User: The target is a cupin domain-containing protein from Paenibacillaceae.

Target sequence: MYLLFPFDPQILMEIFTIELGPGGSYCSSPHNEGVQEYITVVAGSFAIKLKGEEYALEEGQAIRFAGNISYCYMNPSDQAATIQVIMHYPDA

Starting antibody Fv, numbered sequentially along each chain: VH: QVQLQESGPGLVKPSETLSLTCTVSGYEFDGDDLFGWIRQPPGKGLEWIGSINVNGLRLYNPSLKTRVTISVDTSKNQFSLKLSSVTAADTAVYYCARGEPLEADDDEHYRYGLDIWGQGTMVTVSS VL: QSALTQPPSASGSPGQSVTISCTGTSSGIIRYRYISWYQQHPGKAPKLMIYEDSHRPSGVPDRFSGSKSGNTASLTVSGLQAEDEADYYCSSQTPFFRQVFGGGTKLTVL

Structure prediction before any mutation:
Amino acid sequence: MYLLFPFDPQILMEIFTIELGPGGSYCSSPHNEGVQEYITVVAGSFAIKLKGEEYALEEGQAIRFAGNISYCYMNPSDQAATIQVIMHYPDA
Amino acid sequence: QVQLQESGPGLVKPSETLSLTCTVSGYEFDGDDLFGWIRQPPGKGLEWIGSINVNGLRLYNPSLKTRVTISVDTSKNQFSLKLSSVTAADTAVYYCARGEPLEADDDEHYRYGLDIWGQGTMVTVSS
Amino acid sequence: QSALTQPPSASGSPGQSVTISCTGTSSGIIRYRYISWYQQHPGKAPKLMIYEDSHRPSGVPDRFSGSKSGNTASLTVSGLQAEDEADYYCSSQTPFFRQVFGGGTKLTVL
């Protein structure tokens, strides 16, 4: 939904809050090599598809993965979902 | 074949809400397509306002986020912009644009440039 | 929050090459972004010339090329022609398709 903390060149992070409507999905292209992505489920149901494997998360659960692959966010439910995403960038 | 067309009032009074619609033709909305609003004050550069997809992803420029709402009506192939509490600083040409459609040959085709733009519509904020 | 810096103007004679730079105001940010370039003639909508740092959409001549090194992206226009006179904008595509535009460079063909 919106940027929570913009890119910080000292700590190499960006932080987002994202809402997915019922049955919603978003697929992302690979980010740069070395990017790490952390997702926490703030509210509702959420799933992520990584390399053909689907990982379901309940409220309060989290996942970390290397963001240099394609992936899809999914809300399989009929209720809105809210996630918080941390992008951590590699040092030069 | 895909075309975008902006519509809405060309004149808006200060403190009121600017309201624009982008009609998409030659293409039906699909969940991965990303649509954006961009504006350009006369003689100045481009400013991204926000983007949306039909699955509820909404992104707003932080400098505008308290005043911006973008919505979609899939039954009409339209998305809209509302910008509240306008001032003379909001006078600009407003464009809608689409990110290039995804190709599913492999996972690496979800990269976007704004490849299709509307013609733009001038909105003047004046009393 | 991060801005992209472009020179306000550039110029060249017909047949020459001109390079327009796009530098991130935050150190290192360009490294983590995909850069696009847009051409805009007066009174017209912008046209996508380069995406993903160096790729040309179908129909864009190969005399337009993009590159990126460190915190700077570059658009090079070779074989300069009169119709290349326009404003050029770089844009950063951040995660989740957020757009940041540079301030624009007016290219003049002498």
């Amino acid at each position: 939904m919106y940027l929570l903390f913009p890119f910080d060149p000292q700590i190499l992070m960006e932080i987002f809050t994202i809402e997915l409507g019922p049955g919603g999905s978003y697929c992302s292209s690979p980010h740069n090599e070395g990017v790490q992505e952390y997702i926490t489920v703030v509210a509702g149901s959420f799933a992520i598809k990584l390399k053909g494997e689907e990982y379901a998360l309940e409220e309060g659960q989290a996942i970390r993965f290397a963001g240099n692959i394609s992936y899809c966010y999914m809300n399989p439910s009929d209720q809105a979902a809210t996630i918080q995403v941390i992008m951590h960038y590699p040092d030069a | 074949q895909v075309q975008l067309q902006e519509s809405g009032p060309g004149l808006v009074k200060p403190s009121e809400t600017l309201s624009l619609t982008c009609t998409v033709s030659g293409y039906e909305f699909d969940g991965d397509d990303l649509f954006g609003w961009i504006r350009q004050p006369p003689g100045k550069g481009l400013e991204w306002i926000g983007s949306i997809n039909v699955n509820g992803l909404r992104l707003y420029n932080p400098s505008l986020k308290t005043r911006v709402t973008i919505s979609v009506d899939t039954s009409k192939n339209q998305f809209s912009l509302k910008l509240s509490s306008v001032t003379a600083a909001d006078t600009a040409v407003y464009y809608c644009a689409r990110g290039e459609p995804l190709e599913a040959d492999d996972d690496e085709h979800y990269r976007y440039g704004l490849d299709i733009w509307g013609q733009g519509t001038m909105v003047t904020v004046s009393s | 929050q991060s801005a992209l810096t472009q020179p306000p103007s550039a110029s060249g004679s017909p047949g020459q090459s001109v390079t327009i730079s796009c530098t991130g105001t935050s150190s290192g940010i360009i490294r983590y972004r995909y850069i696009s370039w847009y051409q805009q003639h007066p009174g017209k909508a912008p046209k996508l010339m380069i995406y993903e740092d160096s790729h040309r959409p179908s129909g864009v001549p190969d005399r337009f090329s993009g590159s990126k090194s460190g915190n700077t992206a570059s658009l090079t226009v070779s074989g300069l022609q009169a119709e290349d006179e326009a404003d050029y904008y770089c844009s950063s595509q951040t995660p989740f398709f957020r757009q940041v535009f540079g301030g624009g460079t007016k290219l003049t063909v002498l």

Model: All structures and binding effects here are predicted, not measured.

User: How does VH asparagine 55 to leucine change affinity for the target?

Model: It probably leaves it unchanged, so the starting design remains the reference. Leucine gives up a hydrogen bond to target Ser25 but rests against Gly24 and Ser25, apparently an even trade.

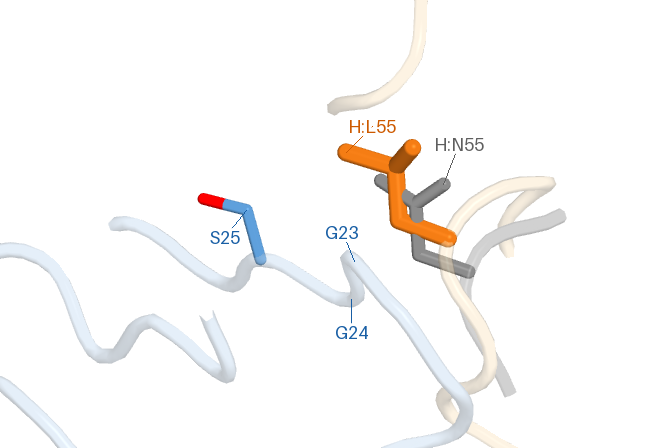
VH asparagine 55 to leucine near target Gly24 and Ser25, with the old side chain gray, the new orange and the target blue. Here and below, any dashes link polar atoms that lie close in one sampled model; only those that persist from model to model count as bonds in the text.

User: Do VH arginine 58 to lysine, VL tyrosine 32 to isoleucine and VL arginine 33 to phenylalanine together strengthen binding?

Model: Yes, predicted binding strengthens, making this the reference. In CDR-L1, Phe33 trades a salt bridge with target Glu14 and a hydrogen bond to Tyr89 for packing against Phe7 and Tyr89. VL Ile32 keeps tyrosine's contact with those two rings, loses target Pro90 and gains a backbone hydrogen bond to target Asn32. VH 58 only grazes target Met1 either way. Hydrophobic side chains plausibly suit this aromatic patch, but no single edit can take the credit.

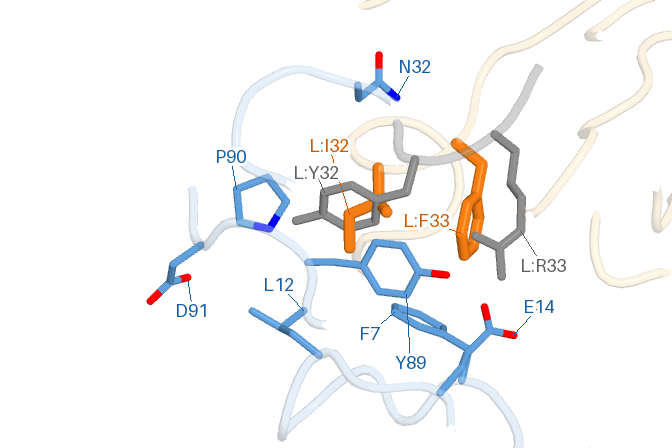
VL tyrosine 32 to isoleucine and arginine 33 to phenylalanine, with target Phe7, Glu14, Asn32 and Tyr89.

User: Is binding diminished by VL phenylalanine 33 to leucine?

Model: Yes, it is predicted to be diminished. Leucine loses target Phe7 and Tyr89, and VL Ile32 loses its hydrogen bond to target Asn32. Being hydrophobic seems insufficient here.

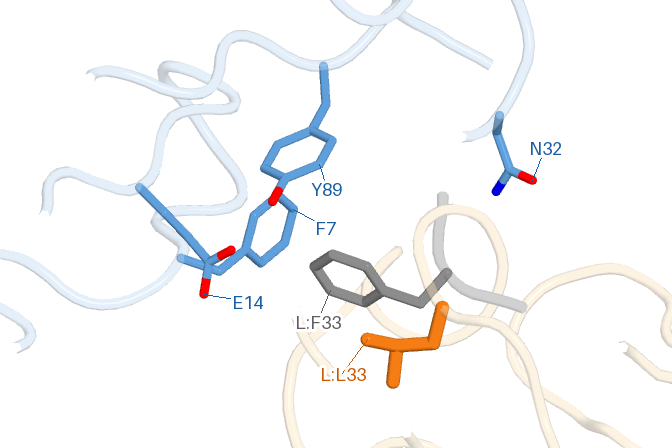
VL phenylalanine 33 to leucine, with target Phe7, Asn32 and Tyr89.

User: VL phenylalanine 96 to leucine: good idea or bad idea for binding?

Model: Predicted binding drops. This CDR-L3 ring touches target Met1, Phe16, Ile18, Tyr26, Tyr73, Val85 and Met87. Leucine retains only Met1, Phe16 and Tyr26, probably underfilling a hydrophobic pocket.

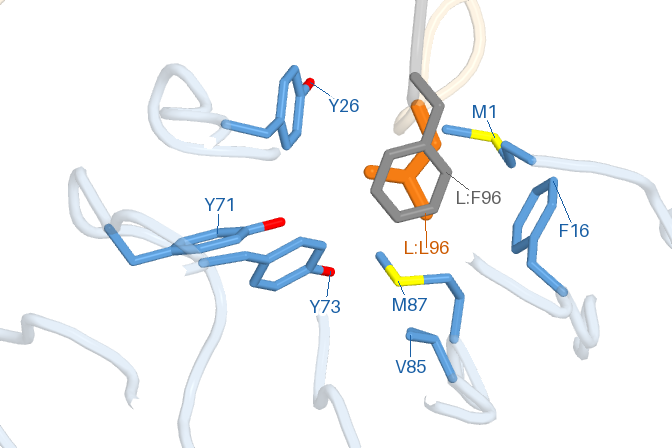
VL phenylalanine 96 to leucine, with target Phe16, Tyr26, Tyr73 and Val85.

User: True or false: VH leucine 59 to serine would cost some binding.

Model: False; the predicted gain is large, and this becomes the reference. Leucine in CDR-H2 lies against target Met1, which serine hardly reaches. Meanwhile VH Leu57 gains target Ile18, VL Arg98 gains target Met1, and VL Phe96 forms a backbone hydrogen bond to target Tyr26. Removing bulk may let these neighbours settle closer.

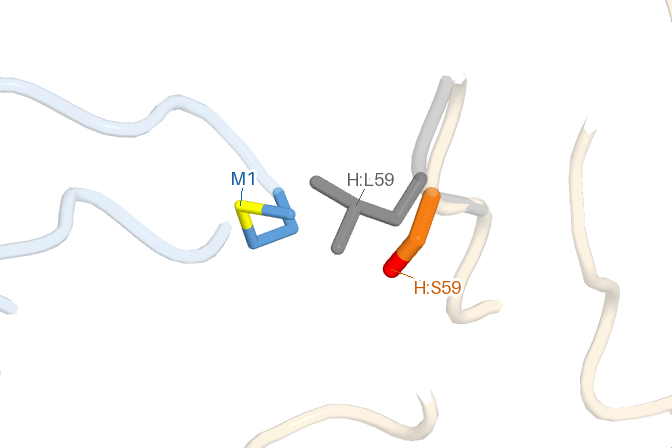
VH leucine 59 to serine beside target Met1.

User: How does VL phenylalanine 33 to asparagine change affinity?

Model: It probably lowers it. The small polar side chain leaves target Phe7 and Tyr89 and finds no lasting partner. Neighbouring VL Ile32 and Tyr34 also lose contacts with target Asn32, suggesting the ring helps position the loop.

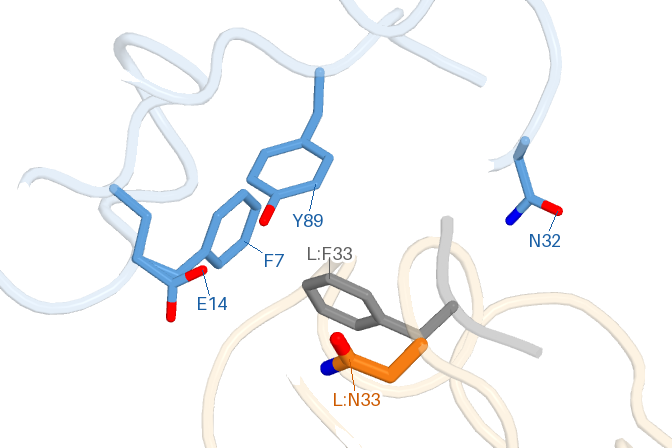
VL phenylalanine 33 to asparagine, with target Phe7, Asn32 and Tyr89.

User: Do VH arginine 111 to glutamine, VL arginine 31 to asparagine and VL phenylalanine 97 to leucine strengthen the hold?

Model: No, modelled binding weakens. VL Asn31 loses arginine's hydrogen bond to the target Pro90 backbone and its packing on Asp91 and Ala92. VH 111 still skims target Ser29, and VL 97 still meets target Tyr26. Shortening VL 31 is a plausible cause, though not an isolated one.

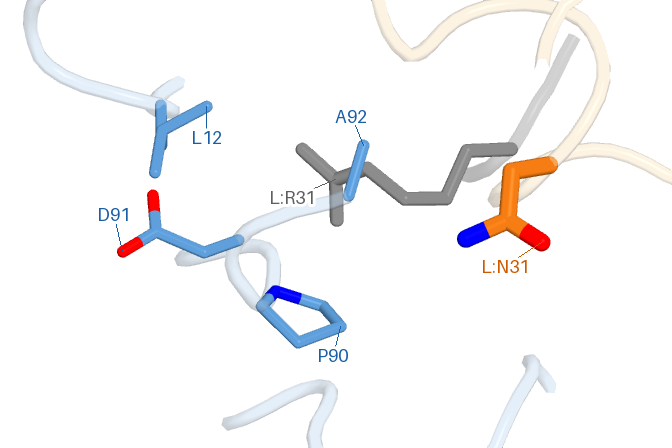
VL arginine 31 to asparagine, with target Pro90, Asp91 and Ala92.

User: Is binding diminished by VH tyrosine 110 to aspartate, VH tyrosine 112 to tryptophan and VL arginine 31 to lysine?

Model: Yes, according to the prediction. In CDR-H3, Asp110 adds a hydrogen bond to target Ser29. Trp112 covers target Ser29, Pro30 and His31, but keeps only the Pro30 hydrogen bond, where tyrosine also bonds to Ser29 and His31. VL Lys31 retains just target Ala92. The lost bonds may outweigh the new one, but the edits' effects cannot be separated.

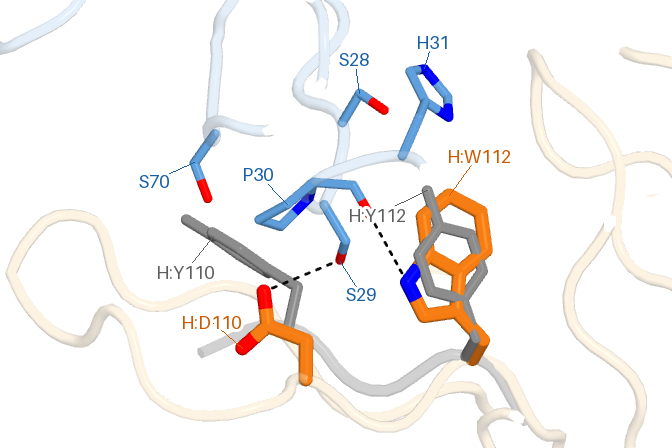
VH tyrosine 110 to aspartate and tyrosine 112 to tryptophan, with target Ser29, Pro30 and His31.

User: Is VL phenylalanine 33 to methionine good or bad for binding?

Model: Predicted binding drops sharply. Methionine also misses target Phe7 and Tyr89, and VL Ile32 and Tyr34 lose contacts with target Asn32. The patch seems to prefer a flat ring, though the contacts don't explain why methionine costs so much.

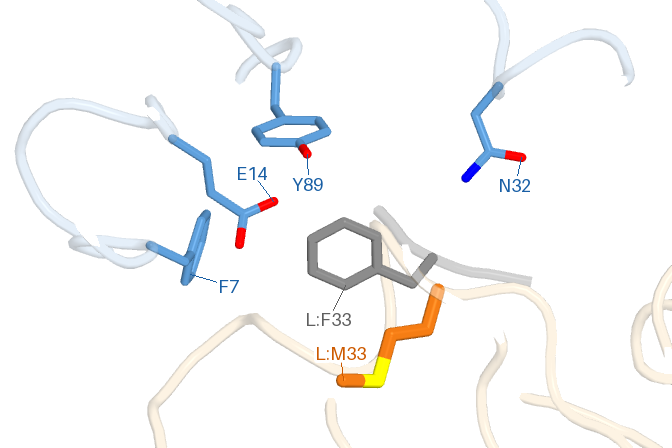
VL phenylalanine 33 to methionine, with target Phe7, Asn32 and Tyr89.

User: True or false: VH leucine 57 to glutamine, VH tyrosine 112 to methionine and VL tyrosine 34 to phenylalanine would cost binding.

Model: False; predicted binding is retained, and the reference stays. VH Gln57 exchanges target Ile18 and Tyr26 for Leu20 and a hydrogen bond to the Glu19 backbone. VH Met112 loses tyrosine's contacts. VL Phe34 still lies against target His31 and Asn32, without the hydrogen bond to Asn32. Gains may offset losses, or those tyrosine bonds may matter little.

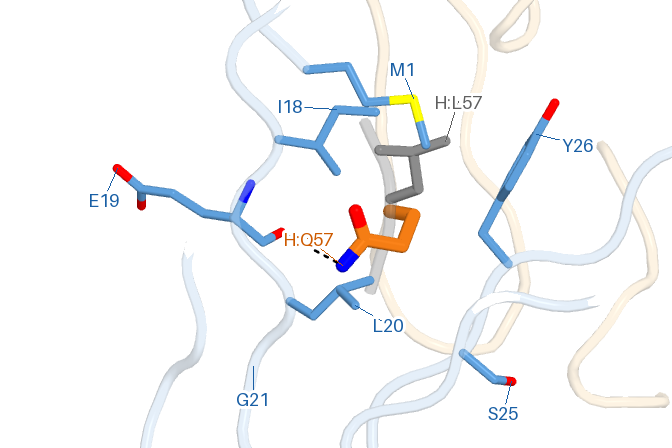
VH leucine 57 to glutamine, with target Ile18, Glu19, Leu20 and Tyr26.

User: How does VH asparagine 55 to phenylalanine change affinity?

Model: It probably raises it, and this variant becomes the reference. Phenylalanine replaces the hydrogen bond to target Ser25 with packing over Gly24 and Ser25. Leucine touches the same pair without benefit, albeit in an earlier design, so a broad ring may better cover the backbone that glycine leaves exposed.

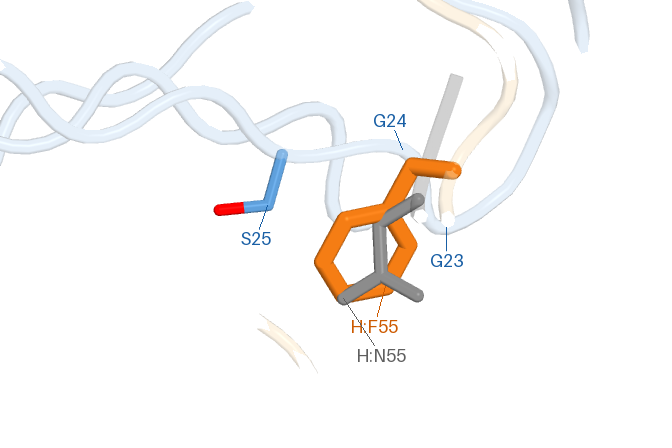
VH asparagine 55 to phenylalanine, with target Gly24 and Ser25.

User: Does VL tyrosine 34 to aspartate strengthen binding?

Model: No, it is expected to weaken. Tyrosine lies against target His31 and Asn32 and hydrogen-bonds to the Pro30 backbone, while aspartate only brushes Asn32. Since the variant containing VL Phe34 holds steady, the ring may matter more than the hydroxyl.

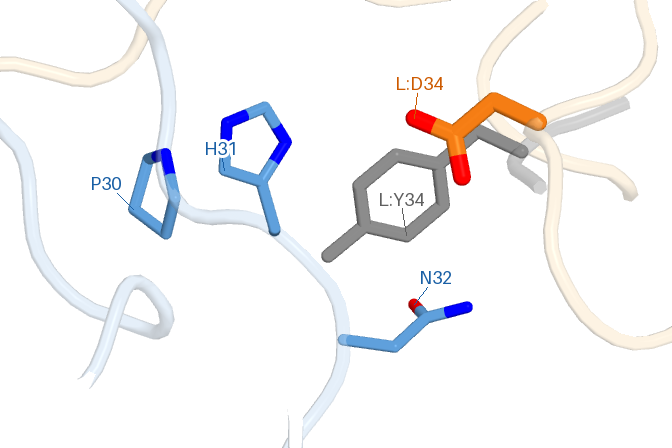
VL tyrosine 34 to aspartate, with target Pro30, His31 and Asn32.

User: Is binding diminished by VL phenylalanine 96 to serine?

Model: Yes, greatly, in the prediction. Serine keeps target Met1 and Phe16 and hydrogen-bonds to Glu14, but loses Ile18, Tyr26, Tyr73 and Val85. One polar bond apparently cannot replace a filled pocket.

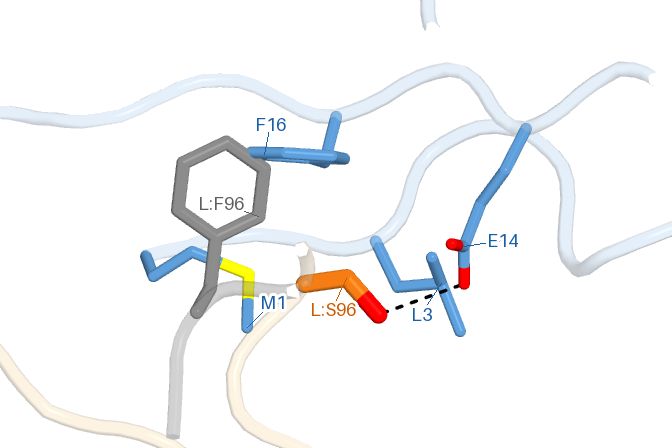
VL phenylalanine 96 to serine, with the old binder overlaid on the new pose, near target Met1, Glu14 and Phe16.

User: VH aspartate 105 to methionine: good idea or bad idea?

Model: Neither, really. Predicted binding holds steady, so the reference stays. The CDR-H3 salt bridge with target Lys49 disappears and methionine finds no stable contact, suggesting that charge pair contributes little.

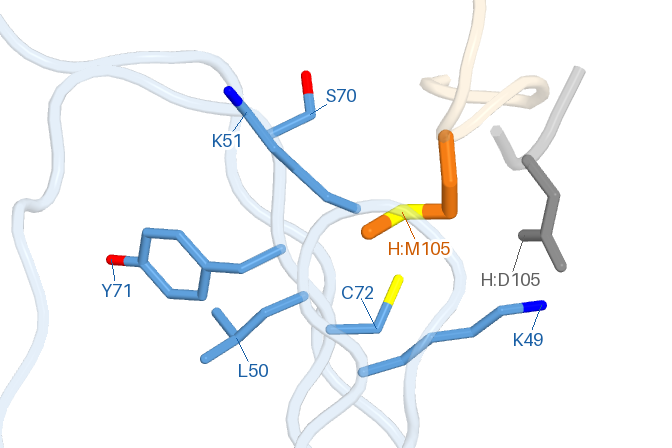
VH aspartate 105 to methionine near target Lys49.

User: True or false: VL phenylalanine 96 to glycine would cost binding.

Model: True, and the predicted loss is large. Without a side chain, it scarcely reaches target Met1 and Phe16, and VL Arg98 loses both too. The ring likely anchors this part of CDR-L3.

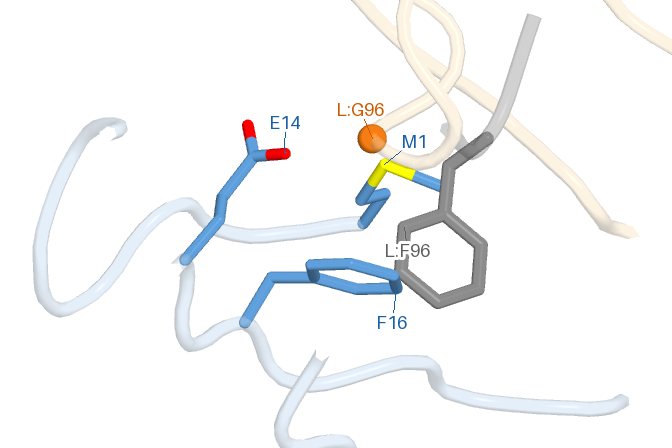
VL phenylalanine 96 to glycine, with the old binder overlaid on the new pose, near target Met1 and Phe16.

User: Which design comes out best?

Model: The one carrying VH Phe55, Lys58 and Ser59 with VL Ile32 and Phe33. It is predicted to bind far better than the start, with a confidently modelled interface.

Final sequence: VH: QVQLQESGPGLVKPSETLSLTCTVSGYEFDGDDLFGWIRQPPGKGLEWIGSINVFGLKSYNPSLKTRVTISVDTSKNQFSLKLSSVTAADTAVYYCARGEPLEADDDEHYRYGLDIWGQGTMVTVSS VL: QSALTQPPSASGSPGQSVTISCTGTSSGIIRIFYISWYQQHPGKAPKLMIYEDSHRPSGVPDRFSGSKSGNTASLTVSGLQAEDEADYYCSSQTPFFRQVFGGGTKLTVL

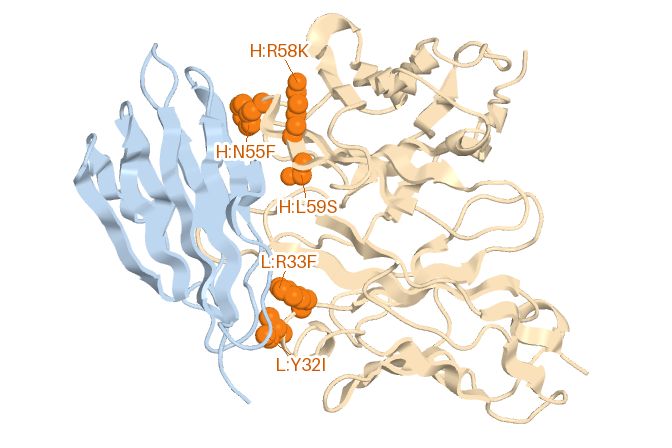
The final complex, with the target pale blue, the binder pale orange and changed side chains as orange spheres.

User: What does this target want from a binder?

Model: The predictions favor aromatic rings at VL 96, among target Phe16, Ile18, Tyr26, Tyr73 and Val85; at VL 33, against target Phe7 and Tyr89; at VL 34, beside target His31 and Asn32; and at VH 55, over target Gly24 and Ser25. They also favor a small serine at VH 59 and, less certainly, arginine at VL 31 near target Pro90. The VH Asp105 salt bridge looks dispensable. They argue against bulky leucine at VH 59 and against replacing those three VL rings with aliphatic or small polar residues.